The starting design was a three-helix minibinder of 79 residues, modelled against a DUF3305 domain-containing protein from Pseudomonadota.

Target sequence: MSANFLVLGELAIKVKIGKVMQQSPWQPFRWQVLDMCPAEVPLEQGDEELVQTLKVEVYQDQLQGYFLNLDTEVPYVFFCVRYPEDNKTLRPSVFEATLSYDEAARWMDSNEEVQTLPLPGPVASWLAELVQARYQPEPKQRRRPQSFVKPGERS

Starting design: SAFAEAEAKLKRAFEAGATKEELYLLKLQLMYHMIQALEAKYERALDEGDEEGRERYNRIYEQIREDFKALYRKYMNRL

Here is the predicted structure of the unmutated complex.
């Protein structure tokens, strides 16, 4: 039944990965996540570009991570990118995508390669509704100061 | 570890209904550790001659650092 890993929602996306050229004779290009869209939307694919379909799941035990992401001027989609045999010249794959700031932080603290794209507005709204339904902060008491009956230093 | 403790504190506070202001402080602690991890990745990329890694981790570092500064200002304005 319900547990800490309860899936609250999911969304299927396509991601486009392509080469970005750089002025280094040792590393003349890098693989970069260039774009994303919902899975049902066509996504153009150039000659040396890759398109991969992923499922992004929203878990109950990551609600704080989604909240923190949404509370950024530009929320992100975070991608964990892996290369065959750790060879960055080979075609990579996205191992996982997350909307959770905490999960992204764990990837950054590990040997994983993290890439980002701006979170599309409709996805951000969808995520915000899921979080808002389950985040019920207690009202902040004014330490007011001055509680009703005492103008003491405490309060 | 300090990173694991910061993450655990944030999760507990959120589940207990902490206010946004309380969560901001914990987020700054988490971001501080993220910045340190990204600096370590950058230094390793330098040592290994990994130019792609160097540029990538520097870019992500700048993203998180700017978010940190913006959040810090927001937090201080609430005091």
């Amino acid at each position: 039944m319900s547990a800490n890993f309860l899936v609250l929602g999911e969304l299927a996306i396509k991601v486009k990965i392509g080469k970005v050229m750089q002025q280094s004779p040792w590393q003349p290009f890098r693989w970069q996540v260039l774009d994303m869209c919902p899975a049902e939307v066509p996504l153009e694919q150039g000659d040396e570009e890759l398109v991969q379909t992923l499922k992004v799941e929203v878990y109950q035990d990551q609600l704080q991570g989604y909240f923190l992401n949404l509370d950024t001027e530009v929320p992100y989609v975070f991608f964990c990118v892996r290369y065959p045999e750790d060879n960055k010249t080979l075609r990579p794959s996205v191992f996982e995508a997350t909307l959770s700031y905490d999960e992204a932080a764990r990837w950054m603290d590990s040997n994983e390669e993290v890439q980002t794209l701006p979170l599309p507005g409709p996805v951000a709204s969808w995520l915000a509704e899921l979080v808002q339904a389950r985040y019920q902060p207690e009202p902040k008491q004014r330490r007011r100061p001055q509680s009703f009956v005492k103008p003491g230093e405490r309060s | 570890s300090a990173f694991a403790e910061a993450e655990a504190k944030l999760k507990r506070a959120f589940e207990a209904g902490a206010t946004k202001e309380e969560l901001y402080l914990l987020k700054l602690q988490l971001m501080y550790h993220m910045i340190q991890a990204l600096e370590a990745k950058y230094e390793r990329a330098l040592d290994e001659g990994d130019e792609e890694g160097r540029e990538r981790y520097n870019r992500i570092y700048e993203q998180i650092r700017e978010d940190f500064k913006a959040l810090y200002r927001k937090y201080m304005n609430r005091l």

The binder's first two helices lay against a largely helical surface that included the target's F67, L68, A105, M108 and Y135. Its third helix ran along strands and loops, from the target's R30 to T72. Every structure and binding outcome here came from computation, with nothing measured. Throughout, mutated positions belong to the binder, and their contact partners belong to the target.

The first step changed A to Y at position 18, and the predicted effect on binding was detrimental. The alanine had hydrogen-bonded to Y135 through its backbone. The variant had no reliable pose, so whether the ring crowded this loop remained unclear.

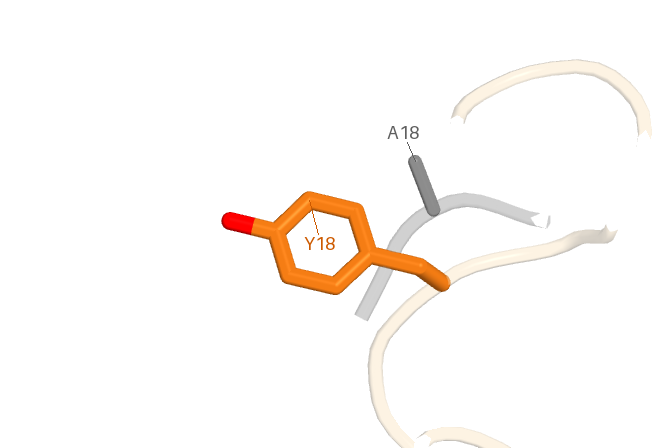
A to Y at position 18, with the old side chain gray and the new one orange; target residues, blue in these close-ups, are too distant to appear here. In every panel, a dashed line is a polar contact in that particular model; a bond that most other predictions lack is treated as absent in the text.

The next step combined L to F at position 10, L to F at 23 and D to Q at 67. Predicted binding afterward was weaker. The leucines had rested on L68 and on F67 and Y135, respectively, and the aspartate on T72. The complex could no longer be placed confidently, possibly because the rings were too bulky.

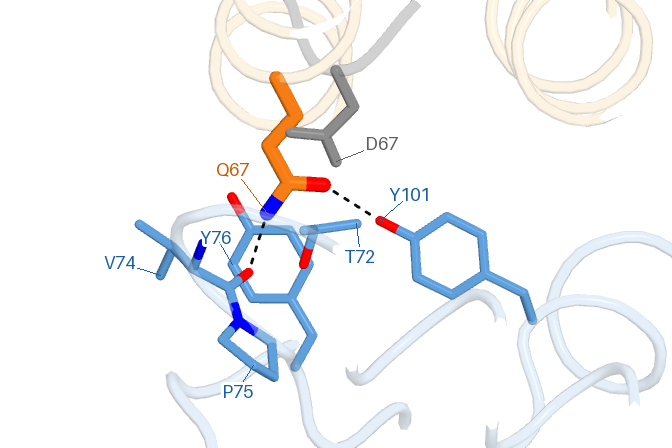
D to Q at position 67, near the target's T72, Y76 and Y101.

With A to S at position 70, modelled binding held about level. The alanine had no consistent partner, whereas the serine hydrogen-bonded to E73. An exposed hydrogen bond may gain little over bonding to water, and the mutation was not kept.

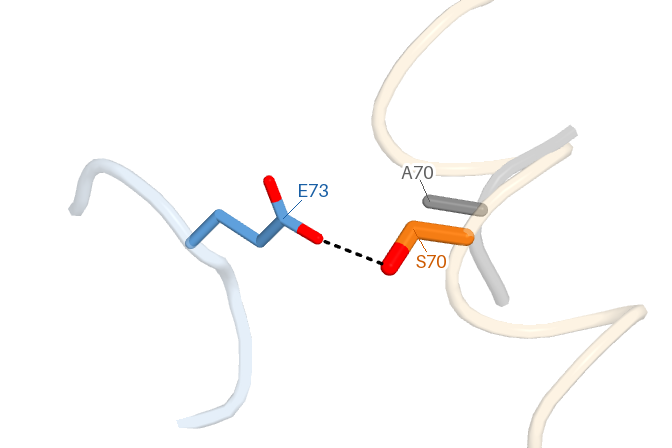
A to S at position 70, beside the target's E73.

The computed effect of E to Y at position 51 was roughly neutral. The tyrosine traded a hydrogen bond to S24 for packing against S24 and Q27, keeping the backbone bond to Q27. This edge of the site seemed to tolerate either chemistry, and the starting design remained the running best.

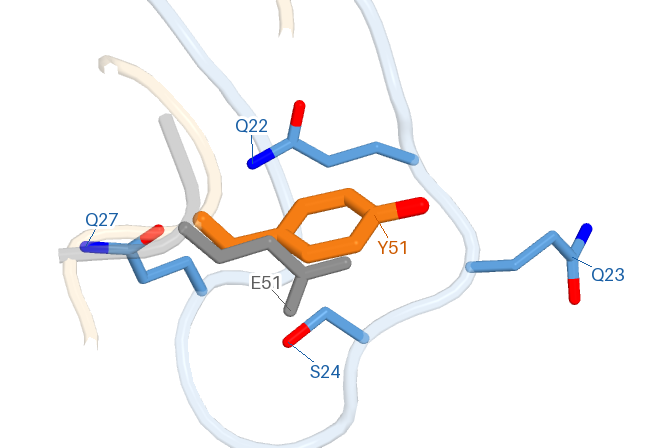
E to Y at position 51, with the target's S24 and Q27.

After A to N at position 18 and M to R at 31, predicted binding was weaker. The alanine's backbone had bonded to Y135, while the methionine had only grazed Y101. No dependable pose emerged; a charge near that aromatic ring's greasy surroundings may have been costly.

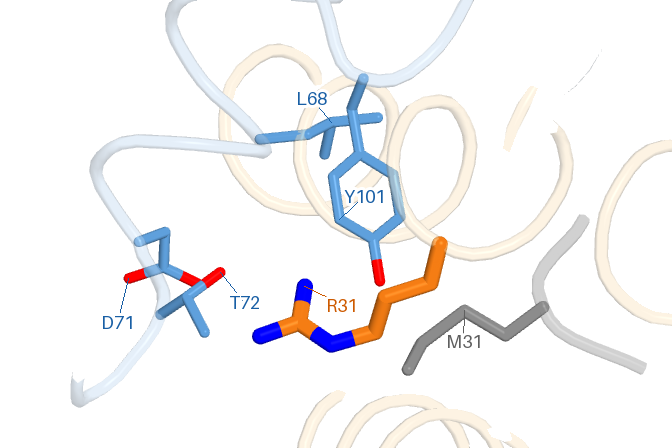
M to R at position 31, overlaid on the earlier pose near the target's L68 and Y101.

With L to H at position 23 and A to K at 37, modelled binding worsened. The leucine had packed between F67 and Y135, and the alanine against D109. Lysine might seem a natural partner for that aspartate, but this more polar pair left the docking uncertain.

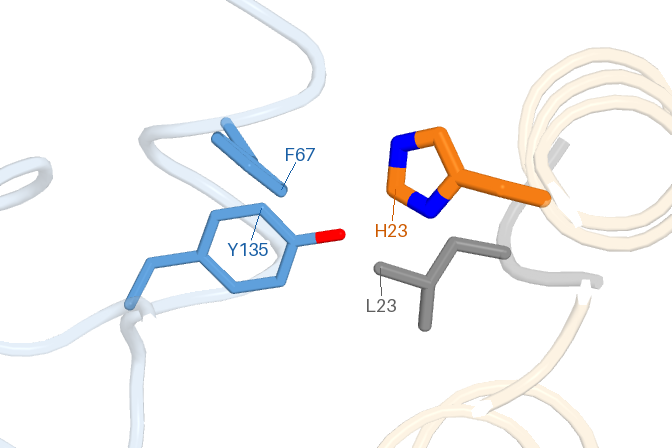
L to H at position 23, beside the target's F67 and Y135.

The predicted effect of F to R at position 14 with Q to R at 63 was unfavorable. The phenylalanine had nestled among L63, Q64, F67 and Y135, and the glutamine had touched Y76 and hydrogen-bonded to T116. The pose became unreliable, plausibly because arginine suited that mostly nonpolar patch poorly.

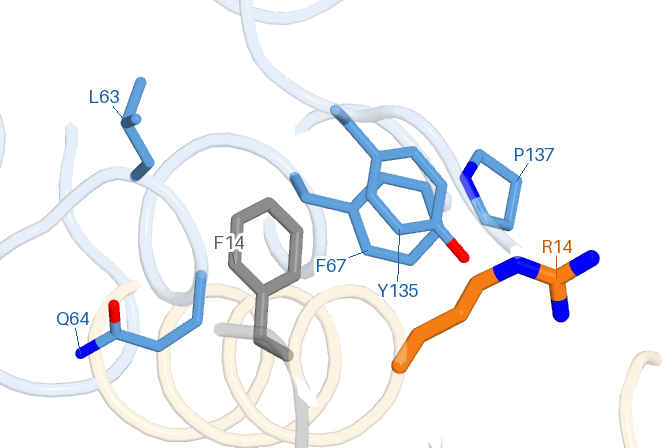
F to R at position 14, overlaid on the earlier pose among the target's L63, F67 and Y135.

Following L to P at position 23, A to Q at 37 and E to A at 51, computed binding was weaker. The original residues had met F67 and Y135, D109, and S24 and Q27, respectively. No credible complex was found. Proline, which interrupts helical hydrogen bonding, was the likeliest suspect.

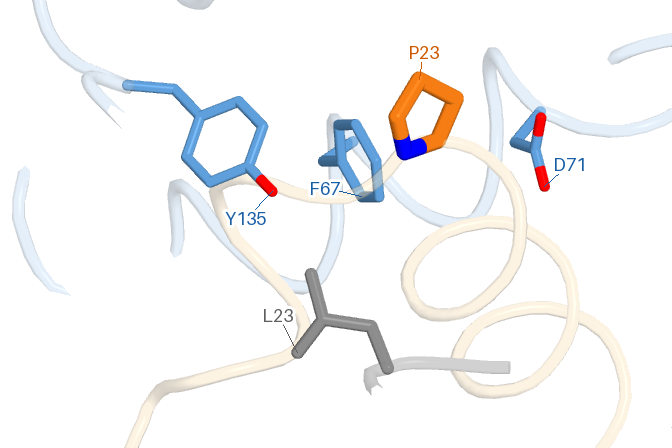
L to P at position 23, overlaid on the earlier pose by the target's F67 and Y135.

With F to W at position 3 and R to W at 59, predicted binding declined. The phenylalanine had lain on A105, R106 and D109, while the arginine had sat near the like-charged R30. Any relief of repulsion was perhaps outweighed by bulk, since the variant had no settled placement.

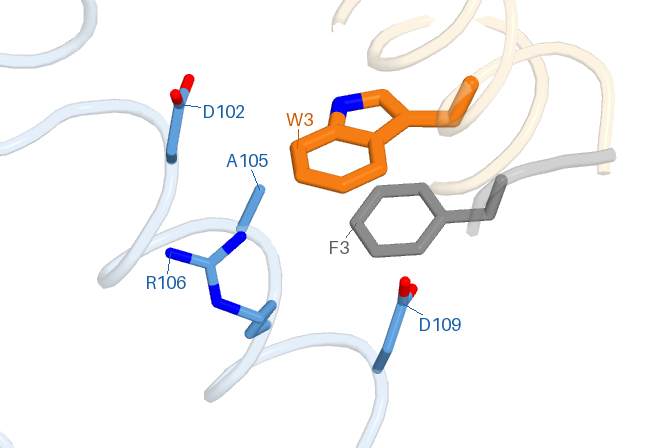
F to W at position 3, near the target's A105, R106 and D109.

The modelled effect of E to L at position 7 with F to R at 14 was detrimental. The glutamate had formed a salt bridge with R106 while lying near the acidic D102. Again the ring beside F67 and Y135 was gone and the pose was doubtful, casting suspicion on the arginine without isolating it.

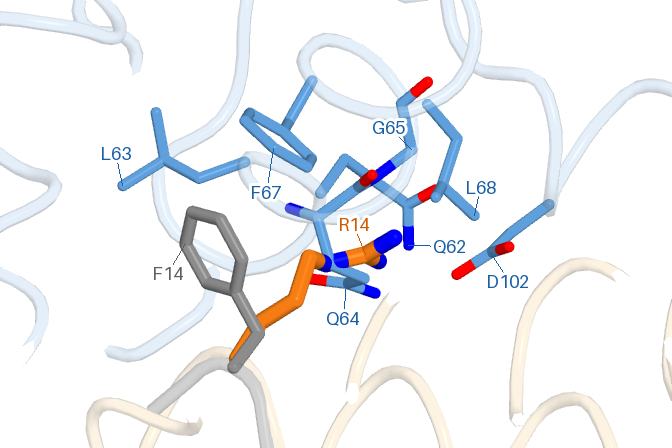
F to R at position 14, overlaid on the earlier pose near the target's Q64, F67 and L68.

After L to F at position 23 and R to K at 56, binding was predicted to be weaker. The leucine had touched F67 and Y135; the arginine had paired with E113 and hydrogen-bonded to Q115 and the W31 backbone. Lysine keeps the charge but probably could not reproduce that network. With no trustworthy pose, either mutation could have been responsible.

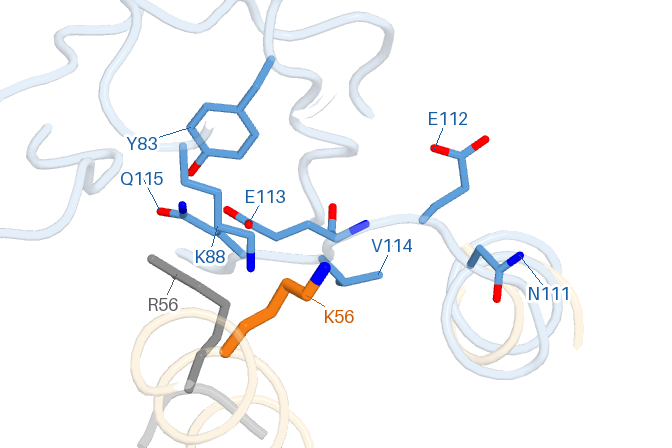
R to K at position 56, overlaid on the earlier pose by the target's E113 and Q115.

With K to L at position 11, G to F at 17 and Y to Q at 24, computed binding worsened. The lysine had lain against D61 and Q64, the glycine had bonded backbone to backbone with E138, and the tyrosine had touched D71. The docking was unresolved, perhaps because the loop needed glycine's flexibility.

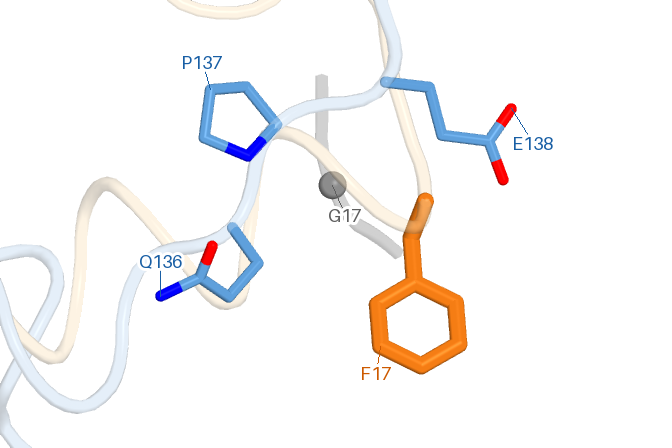
G to F at position 17, overlaid on the earlier pose near the target's P137 and E138.

The predicted effect of E to Y at position 55 was favorable. A salt bridge with R30 gave way to packing and a hydrogen bond with the same arginine, whose flat charged group can suit an aromatic ring. The binder's R59 also ceased to lie near R30. This variant became the running best.

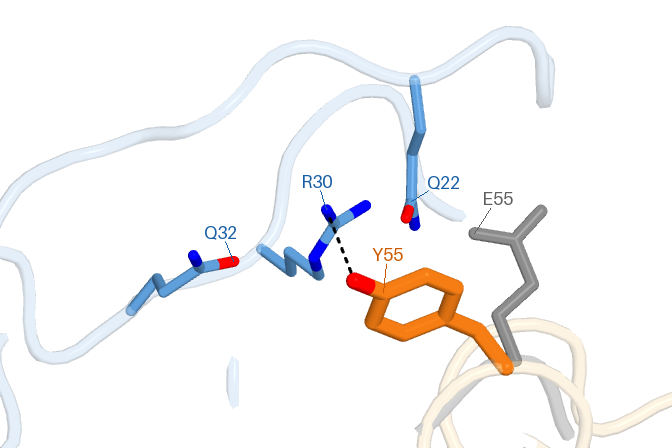
E to Y at position 55, beside the target's R30 and Q32.

After A to M at position 37 and I to F at 60, modelled binding was far stronger. The alanine had scarcely reached D109, whereas methionine packed against both M108 and D109. The isoleucine had touched M108 and V114; phenylalanine met F78, M108 and T116. The pose shifted, and together the larger side chains appeared to fill nonpolar space around M108. Both were carried forward.

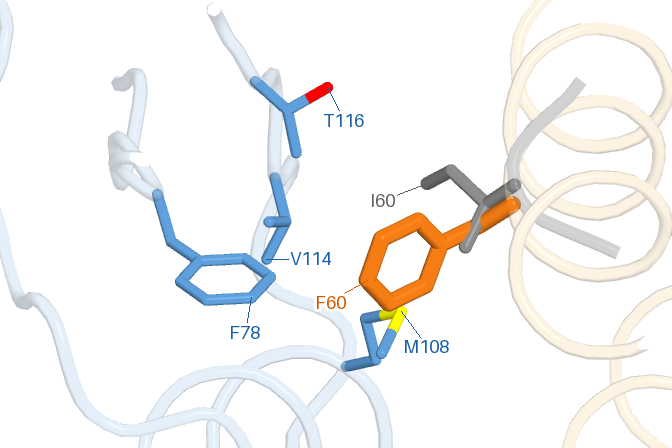
I to F at position 60, among the target's F78, M108, V114 and T116.

With G to K at position 17, K to R at 27 and L to N at 71, predicted binding worsened sharply. Arginine preserved the salt bridge to D71 and the packing on F67 and L68. However, position 17 lost its backbone bond to E138, and asparagine only brushed D71, where leucine had packed. Those losses may have contributed, and the running best stood.

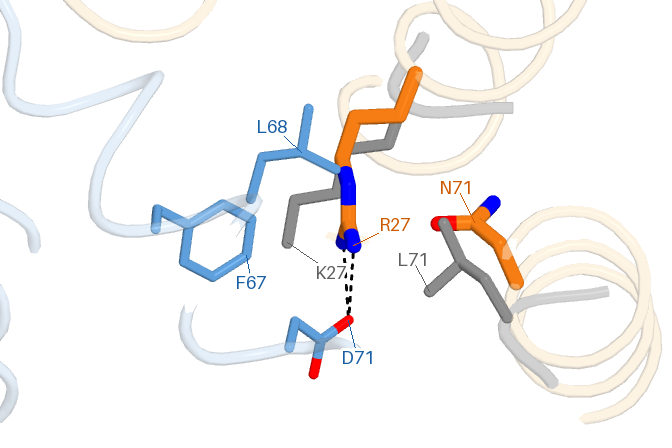
K to R at position 27 and L to N at 71, with the target's F67, L68 and D71.

The computed effect of M to L at position 31, Y to E at 55 and D to N at 67 was favorable. Leucine kept the contact with L68 and added Y101. Asparagine retained T72 and its hydrogen bond to Y101, exchanging Y76 for bonds to the E73 and V74 backbone, which an amide can make as a donor. The restored glutamate had no stable partner, so the gain presumably arose elsewhere. All three entered the running best.

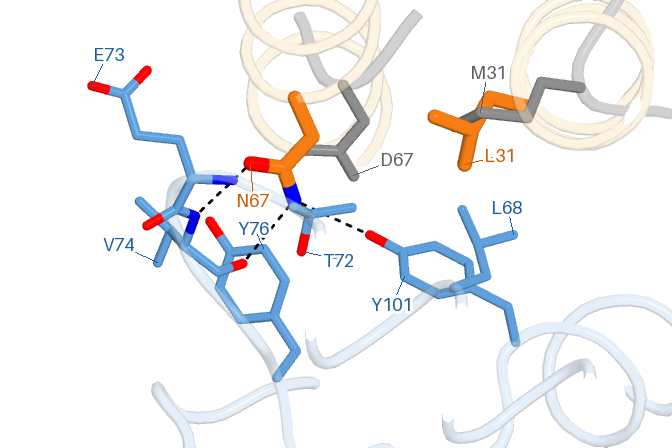
D to N at position 67 and M to L at 31, near the target's L68, E73, V74 and Y101.

After E to M at position 7, predicted binding was stronger. Methionine gave up the salt bridge with R106 but still packed on D102, without bringing a negative charge to it. Removing that repulsion may have outweighed the lost ion pair, and the binder's F3 also gained contact with Y101. The mutation was kept.

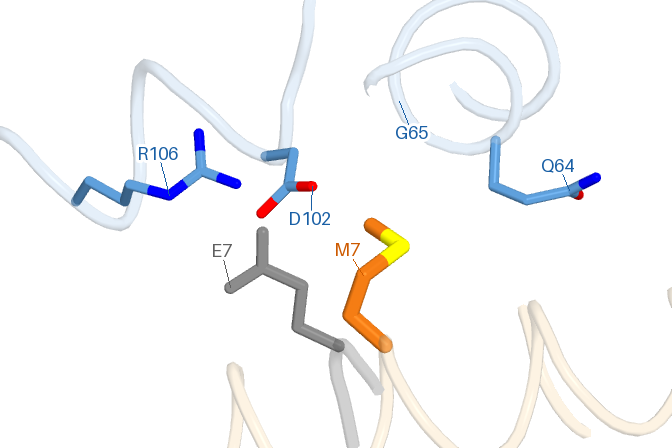
E to M at position 7, by the target's D102 and R106.

With K to I at position 41 and N to Y at 67, modelled binding worsened greatly. The lysine had packed on M108 and hydrogen-bonded to its backbone and to N111; the asparagine had bonded to Y101 and the V74 backbone. No convincing pose remained, possibly because neither replacement could reproduce those bonds.

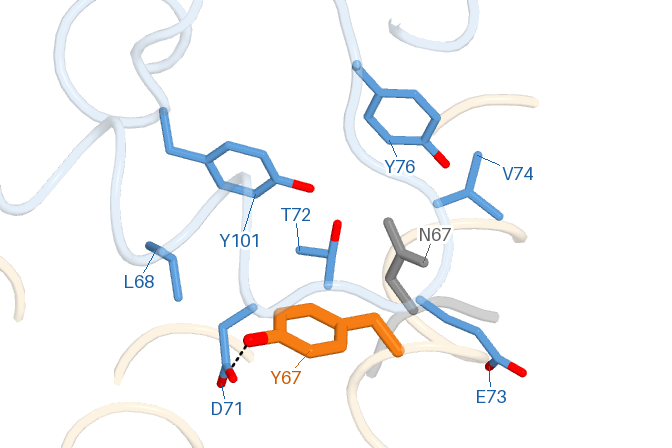
N to Y at position 67, near the target's T72, V74 and Y101.

The best design overall therefore carried M7, L31, M37, F60 and N67. It was predicted to bind far better than the start, with a confidently modelled interface.

Final design: SAFAEAMAKLKRAFEAGATKEELYLLKLQLLYHMIQMLEAKYERALDEGDEEGRERYNRFYEQIRENFKALYRKYMNRL

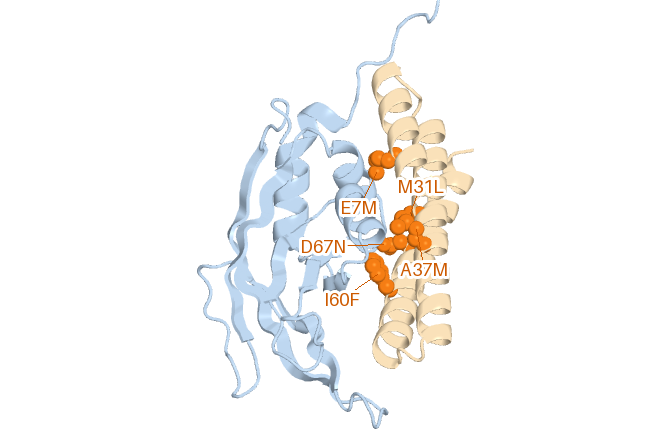
The final complex, with the target pale blue, the binder pale orange and side chains differing from the start as orange spheres.

For this target, the predictions favor a nonpolar center: binder M34, M37, L38 and F60 around the target's M108, with F60 reaching F78; binder L31 against L68 and Y101; and binder F14 on F67 and Y135. They favor uncharged methionine at position 7 beside the target's D102. Around that center, the preferred design used a small amide at 67, hydrogen bonding from K41 and Q63, and salt bridges from K27 to the target's D71 and from R56 to its E113. Positions 51 and 70 appeared tolerant, and tyrosine at 55 helped but proved dispensable.

The predictions argue against tyrosine at 18. More tentatively, since these mutations came in groups, they discourage arginine at 14 or 31, replacing G17 or L23, polar side chains at 37, and giving up the hydrogen bonds at 41 and 67.